User: The target is a phage protein: MSVQENVLRAAEDGIKTLLNQAFAEKFTFDPITVEATIDHYGEDNLNIVVVYDGDCNQLDPEKLNRVSTELASILAVFGFHNMPTESYIDKKEYPEWVALMSQAPWEQED
The starting binder is an antibody Fv: VH: QVQLQESGPGLVEPSGTLSLTCAVSGGSMSSGYWWTWVRQTPGTGLEWIGEIDSSGSTNYNPSLKSRVTISVDKSKNQFSLKLSSVIAADTAAYYCARLEKERRYMDYWGQGTLVTVSS VL: DIQMTQSPSSLSASVGDRVSITCRASQNIILYLNWYQQKPGKAPKLLINAAQLLYSGVPSRVSGSGSGTDFTLTISSLQSEDFATYYCQQFRSLPYTFGQGTKVEIK

Predicted structure:
Amino acid sequence: MSVQENVLRAAEDGIKTLLNQAFAEKFTFDPITVEATIDHYGEDNLNIVVVYDGDCNQLDPEKLNRVSTELASILAVFGFHNMPTESYIDKKEYPEWVALMSQAPWEQED
Amino acid sequence: QVQLQESGPGLVEPSGTLSLTCAVSGGSMSSGYWWTWVRQTPGTGLEWIGEIDSSGSTNYNPSLKSRVTISVDKSKNQFSLKLSSVIAADTAAYYCARLEKERRYMDYWGQGTLVTVSS
Amino acid sequence: DIQMTQSPSSLSASVGDRVSITCRASQNIILYLNWYQQKPGKAPKLLINAAQLLYSGVPSRVSGSGSGTDFTLTISSLQSEDFATYYCQQFRSLPYTFGQGTKVEIK
């Protein structure tokens, strides 16, 4: 296994509690998915997708950067030292996003 | 295999100074660790006292900081605790331990030594 | 200082029982929590690092879960060597602080 299950769980639990602390009750963050990936250098990494419900104008990029930095510190305790890829999807756009990501390219007609 | 062993007087008079030494064997005091003192009483439970690294840098529990000195002697592979102006509440089992800096856990502990403060 | 509160303070159980011990932090400690086991006359022994990482040599019937402020230590099938006192300890900020302990006794 290229990325341990403990690292995946730590990333999910860690980012959830960090986001909830950083944005108080102005947002909900659900679902959060974490998947093991291989980056373009062939090294193990994580892809984190966060679905948020709240005013996107209040999704402060400086707070998001601090969340990412502290998540990296947590993951280092678990022996993981690469920076995860994080994507933030508006809940209103999530069904369309899921539909696009589940289509094979040859199934798309236009 | 790293082993830690506390030593020092088991009885201290009130207002005196508690003085303990922890001898480290089976490994050297390297830069990746904090060398730590923890005490335990029925009333306060486990309480972190403070720590020192191989460079002599220290962190102390603020509740004890005015009375605590931790020091290291790398040539003897030892570190020590002094707690001044002791009172009855300082009666406890005292442990030394090694704290790993990256993962921040205490993996090796001494056996513990009981220190009683009595008149 | 971050206060750590364990529940229950003691419990009685039989060999084979599933037991759970909770630990609550007064503020968010994310995953910065260790669990220790202590038997009478002995130093504490590390069981779990960072809420969920089993330390070397710890049996798989011991597990940890939780994040943020609420954490659980679970022993899925209690064995005779598991009768001990269990402590949680936060390591997010100095001073490091411990829970008051949970004593697991034979019924």
Where do they meet?

Expert: At a mostly helical patch on the target. H: and L: mark the binder's heavy and light chains, each numbered sequentially, and target residues have no prefix. In CDR-L1, L:Asn28 hydrogen-bonds to Gln21, while L:Ile30, L:Leu31 and L:Tyr32 gather around Ile74. In CDR-L2, L:Ala50, L:Gln52 and L:Leu53 lie against Phe78. All structures and binding changes here are computed predictions, not observations.

User: What does L:p.Leu31Asn/L:p.Arg92Lys do?

Expert: This mutant is predicted to bind far more weakly than the start. L:Leu31 sits against Ala10, Ile74 and Phe78, whereas L:Arg92 only grazes Gln21 and Glu70. The mutant has no reliable placement, but polar asparagine plausibly suits that greasy patch poorly.

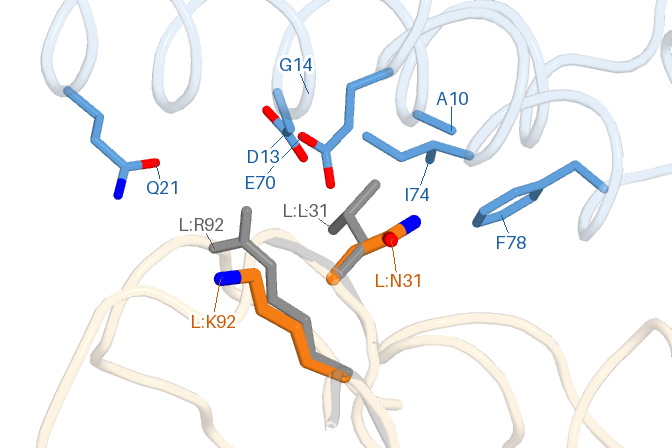
L:p.Leu31Asn/L:p.Arg92Lys overlaid on the earlier pose near Gln21, Glu70, Ile74 and Phe78, with old side chains gray, new ones orange and target residues blue. Dashes in these pictures mark polar contacts in a single prediction; the text goes by what most predictions agree on, which may be fewer bonds.

User: And L:p.Leu31Phe/L:p.Leu53Phe?

Expert: A predicted loss. Both leucines touch Phe78, and L:Leu53 also meets Asn6. Phenylalanine keeps them hydrophobic, so size or shape may be the trouble, though the new contacts are uncertain.

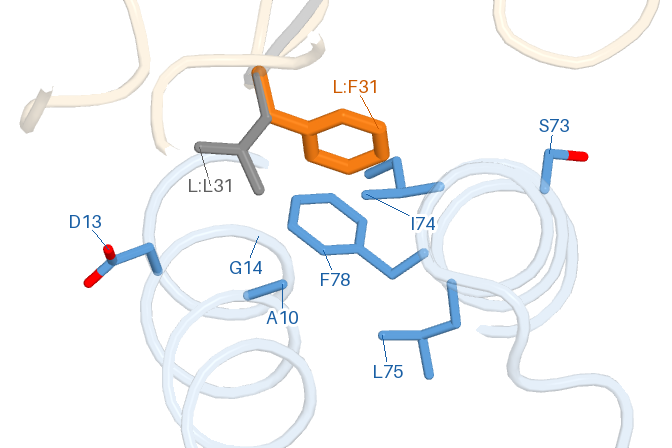
L:p.Leu31Phe overlaid on the earlier pose near Ala10, Ile74 and Phe78.

User: How about H:p.Arg103Ile/L:p.Leu53Tyr?

Expert: It is much less likely to bind, by the model. H:Arg103, in CDR-H3, only brushes Val77 and Gly79. No dependable structure emerges, but tyrosine may be too bulky for leucine's place against Asn6 and Phe78.

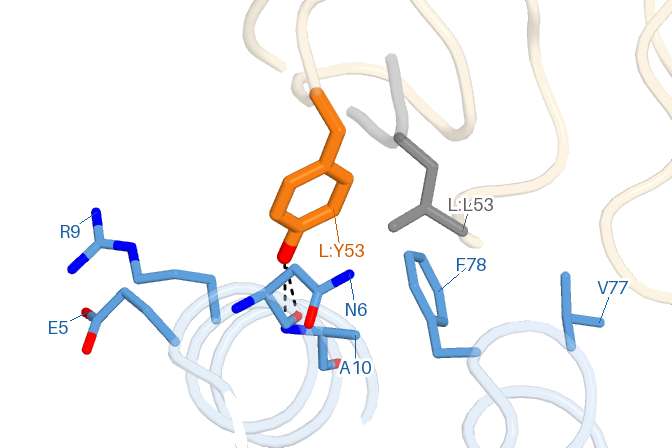
L:p.Leu53Tyr with Asn6, Arg9 and Phe78.

User: What about L:p.Ile30Val/L:p.Ala51Val?

Expert: A large predicted loss. L:Ile30 reaches Thr17, Leu18, Glu70 and Ile74, while L:Ala51 has no stable target contact. Shortening one could weaken packing, and enlarging the other could shift CDR-L2, but the mutant's position is too uncertain to tell.

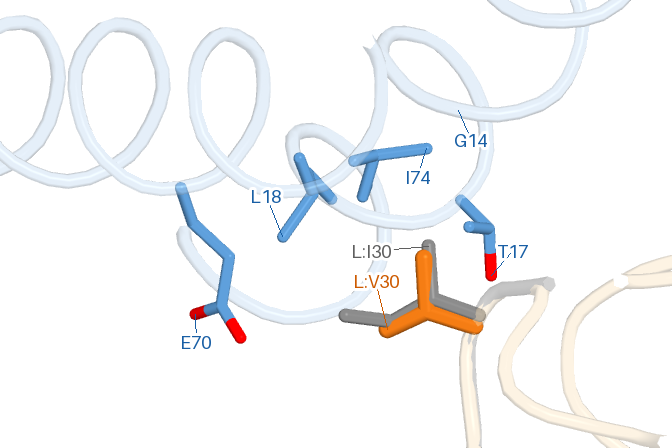
L:p.Ile30Val overlaid on the earlier pose near Thr17, Leu18 and Ile74.

User: And H:p.Arg103Asn/L:p.Asn28Asp/L:p.Tyr32Trp?

Expert: Predicted binding is far weaker, with no trustworthy pose. Aspartate cannot donate a side-chain hydrogen bond, which might upset the link to Gln21, and tryptophan may crowd Ile74. Asparagine also shortens the side chain that skims Val77.

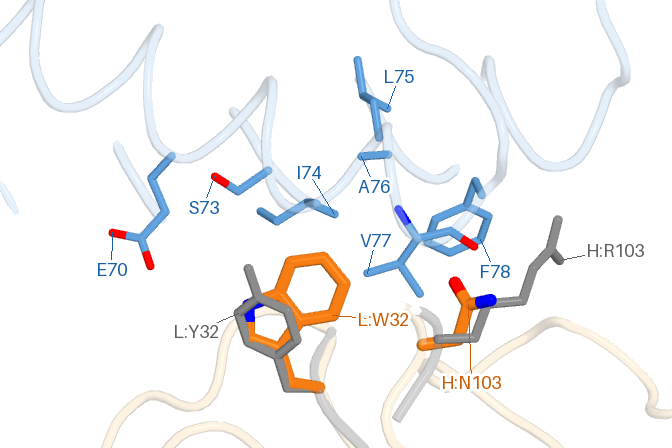
L:p.Tyr32Trp/H:p.Arg103Asn overlaid on the earlier pose near Glu70, Ile74 and Val77.

User: What comes of L:p.Asn28Lys/L:p.Leu31Asp/L:p.Ala50Phe?

Expert: The predicted loss is large. The new arrangement is unresolved, but each edit has a possible cost: lysine replaces Gln21's partner, aspartate brings charge against Ile74 and Phe78, and phenylalanine puts a ring where a methyl group already reaches Phe78.

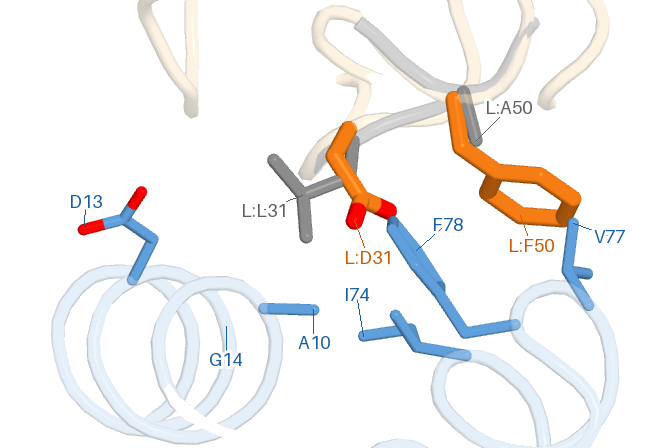
L:p.Leu31Asp/L:p.Ala50Phe overlaid on the earlier pose near Ala10, Ile74 and Phe78.

User: And L:p.Asn28Ser/L:p.Ile30Phe?

Expert: This mutant is less likely to bind, by the model, which cannot place it firmly. Serine may fall short of Gln21, and phenylalanine may not fit isoleucine's space beside Leu18 and Ile74.

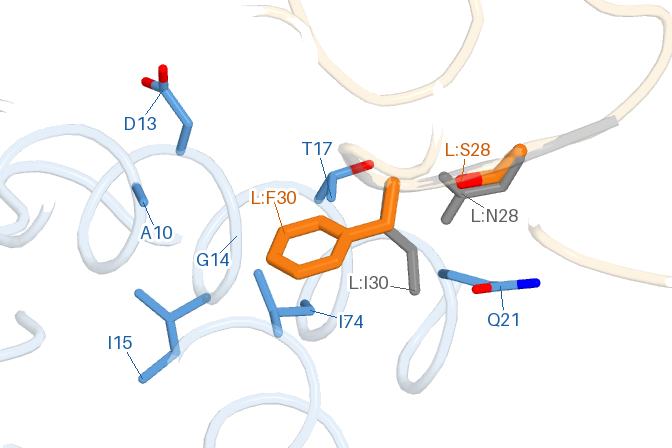
L:p.Asn28Ser/L:p.Ile30Phe overlaid on the earlier pose near Thr17, Gln21 and Ile74.

User: How does H:p.Arg104Lys/L:p.Leu53Ile/L:p.Arg92Gly fare?

Expert: It is predicted to bind much more weakly. H:Arg104 just grazes Val77, and L:Arg92 is similarly peripheral. Isoleucine branches nearer the backbone than leucine and may fit Phe78 less well, while glycine may loosen CDR-L3, but no clear pose supports either idea.

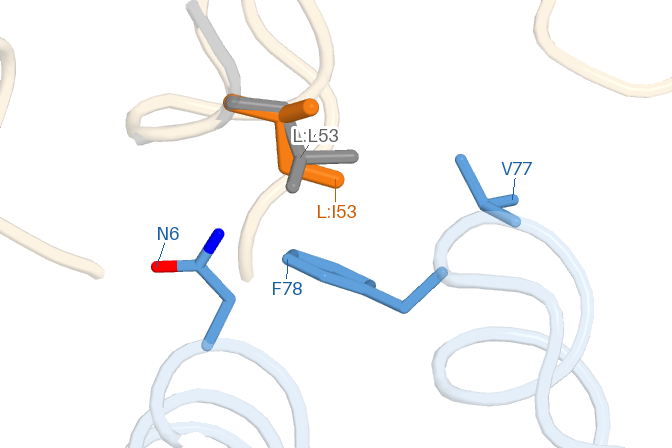
L:p.Leu53Ile overlaid on the earlier pose near Asn6, Val77 and Phe78.

User: And L:p.Ile30Asp/L:p.Leu31His/L:p.Tyr32Gly?

Expert: A large predicted loss, so the start remains the running best. All three original residues touch Ile74. The new contacts are unknown, but a charge, a polar ring and a missing side chain probably dismantle that hydrophobic cluster.

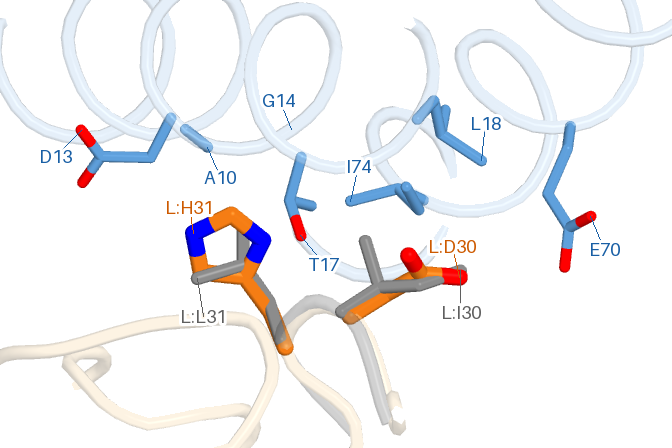
L:p.Ile30Asp/L:p.Leu31His overlaid on the earlier pose near Ala10, Leu18 and Ile74.

User: What about H:p.Arg103Lys/H:p.Arg104Tyr?

Expert: It is predicted to bind more tightly and becomes the running best. Where both arginines merely brush Val77, H:Lys103 hydrogen-bonds to its backbone and H:Tyr104 rests against it. L:Asn28 also gains a hydrogen bond to the Thr17 backbone. A firmer hold on Val77 may explain the gain, though neither edit is isolated.

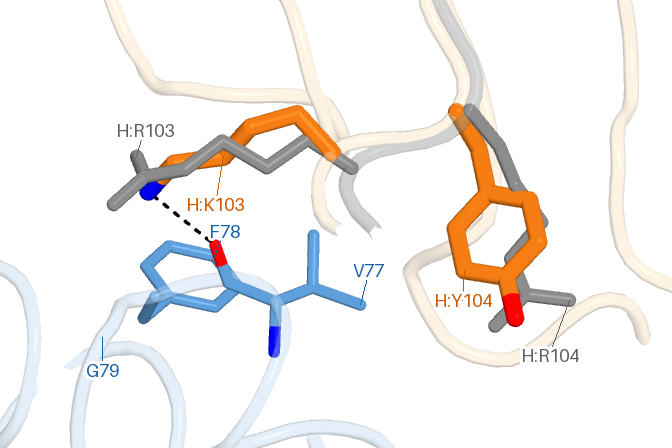
H:p.Arg103Lys/H:p.Arg104Tyr with Val77, Phe78 and Gly79.

User: And H:p.Leu99Tyr/L:p.Tyr32Phe/L:p.Gln52Tyr?

Expert: A predicted gain, and all three edits carry forward. In the previous running best, L:Gln52 hydrogen-bonds to Arg9 and touches Phe78. L:Tyr52 spreads across Asn6, Arg9, Ala10 and Phe78 and hydrogen-bonds to the Ala10 backbone. L:Phe32 keeps Ile74 but gives up tyrosine's hydrogen bond to Glu70, which now forms a salt bridge with L:Arg92.

L:Asn28 and L:Ile30 lose their Thr17 contacts, and neither residue at H:99 steadily meets the target. The broader packing and salt bridge plausibly outweigh the losses.

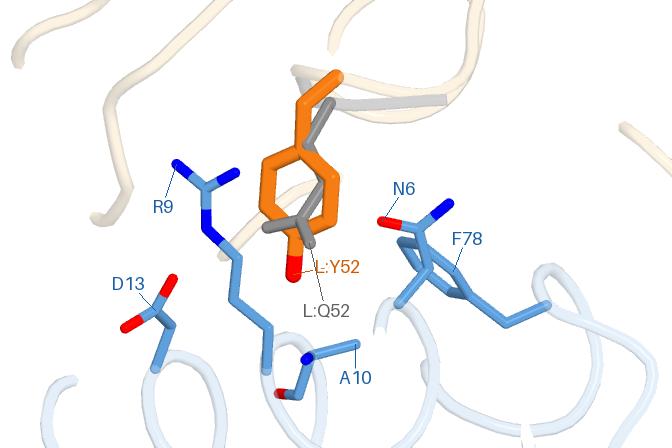
L:p.Gln52Tyr with Asn6, Arg9, Ala10 and Phe78.

User: What does L:p.Leu31Ile/L:p.Leu53Ser do?

Expert: Predicted binding is far weaker than for the running best. L:Ile31 keeps Ala10, Ile74 and Phe78 but drops leucine's contact with Asp13. L:Ser53 trades packing against Asn6 and Phe78 for a hydrogen bond to Asn6. Packing also disappears between L:Asn28 and Gln21 and between L:Tyr52 and Ala10. The new bond apparently cannot repay all that.

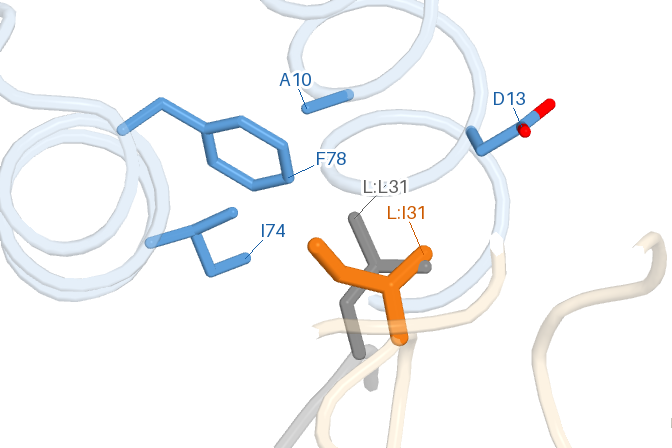
L:p.Leu31Ile with Ala10, Asp13, Ile74 and Phe78.

User: And L:p.Phe32Leu/L:p.Leu53Phe?

Expert: By the model, it is much less likely to bind. L:Leu32 no longer holds Ile74, L:Phe53 leaves Phe78 and only skims Asn6, and L:Tyr52 loses Asn6. Both replacements are hydrophobic, suggesting that shape matters as well as greasiness.

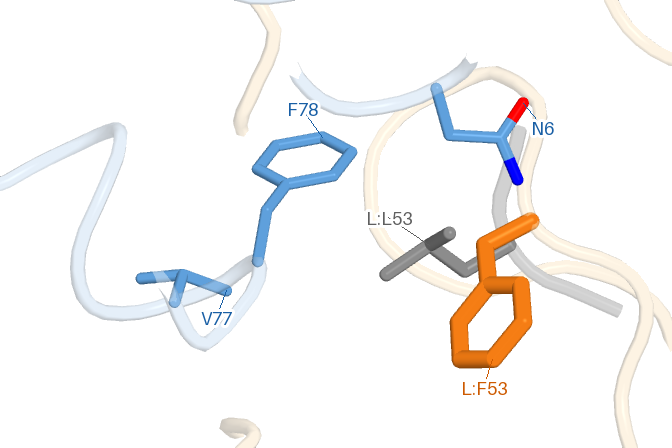
L:p.Leu53Phe with Asn6, Val77 and Phe78.

User: How about L:p.Ile30Val/L:p.Ala51Val/L:p.Ser93Ile?

Expert: This mutant is predicted to bind more tightly and takes over as the running best. L:Val30 keeps isoleucine's current contacts with Gly14 and Leu18 but loses Ile74. Positions L:51 and L:93 have no lasting target contact before or after, so contacts do not explain the gain. The same two valines give a large predicted loss in the starting design; L:Ile93, the intervening edits or both may make the difference.

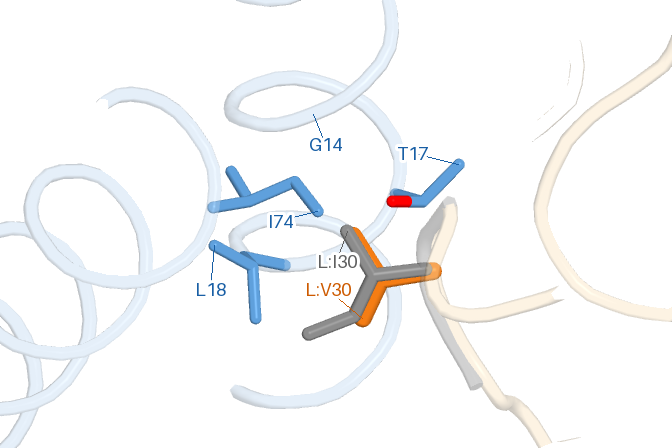
L:p.Ile30Val with Gly14, Thr17, Leu18 and Ile74.

User: And H:p.Gly32Asp/H:p.Ser54Asp?

Expert: Predicted binding is about unchanged, and the running best stays. Neither position, in CDR-H1 and CDR-H2 respectively, engages the target before or after, which probably explains why the charges are tolerated.

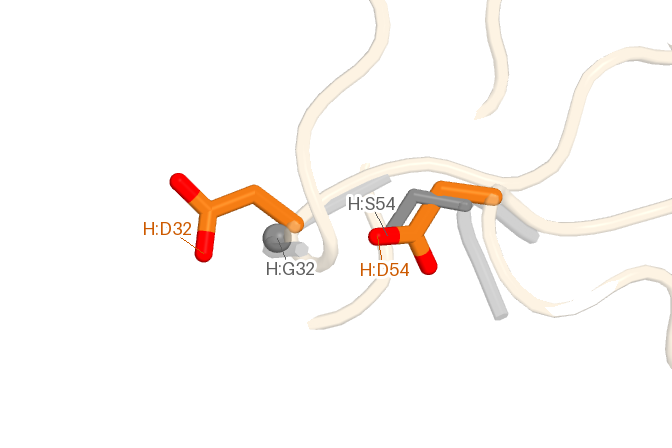
H:p.Gly32Asp/H:p.Ser54Asp, with no target residue close enough to draw.

User: What about H:p.Ser30Thr/H:p.Glu100His/L:p.Ile29Val?

Expert: It is about as likely to bind, by the model, and the edits are not kept. None of these residues, old or new, makes a persistent target contact.

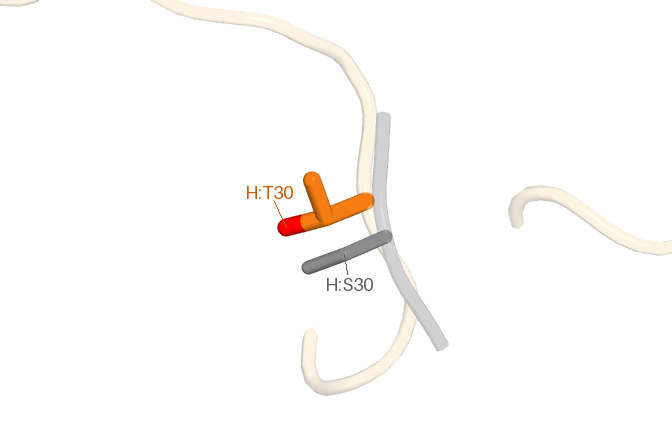
H:p.Ser30Thr, with no target residue near enough to show.

User: Which design is best overall?

Expert: The one carrying H:p.Leu99Tyr/H:p.Arg103Lys/H:p.Arg104Tyr and L:p.Ile30Val/L:p.Tyr32Phe/L:p.Ala51Val/L:p.Gln52Tyr/L:p.Ser93Ile. It is predicted to bind far more tightly than the start, with a confidently modelled interface.

Its sequence is: VH: QVQLQESGPGLVEPSGTLSLTCAVSGGSMSSGYWWTWVRQTPGTGLEWIGEIDSSGSTNYNPSLKSRVTISVDKSKNQFSLKLSSVIAADTAAYYCARYEKEKYYMDYWGQGTLVTVSS VL: DIQMTQSPSSLSASVGDRVSITCRASQNIVLFLNWYQQKPGKAPKLLINAVYLLYSGVPSRVSGSGSGTDFTLTISSLQSEDFATYYCQQFRILPYTFGQGTKVEIK

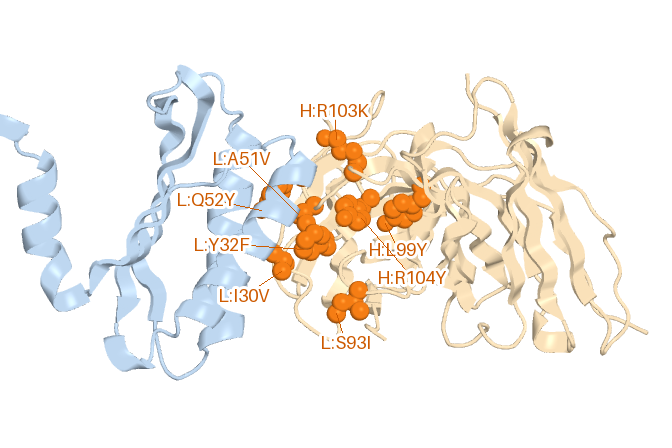
The final complex, with the target pale blue, the binder pale orange and side chains that differ from the start as orange spheres.

User: What does this target want from a binder?

Expert: The predictions favor closely fitted hydrophobic side chains around Ile74 and Phe78: leucine at L:31 and L:53, phenylalanine at L:32, small alanine at L:50 and tyrosine at L:52, which extends to Arg9 and Ala10. Position L:30 suits valine or isoleucine against Leu18, depending on the surrounding sequence. Around that core, they favor L:Asn28 hydrogen-bonding to Thr17 and Gln21, L:Arg92 engaging Gln21 and Glu70, and H:Lys103 and H:Tyr104 holding Val77 by a backbone hydrogen bond and packing.

They disfavor polar or charged residues in the core, bulky rings at L:30 or L:50, tryptophan or a small side chain at L:32, and replacing either leucine, even with isoleucine. Every mutant combines edits, so each preference is an inference from those combinations.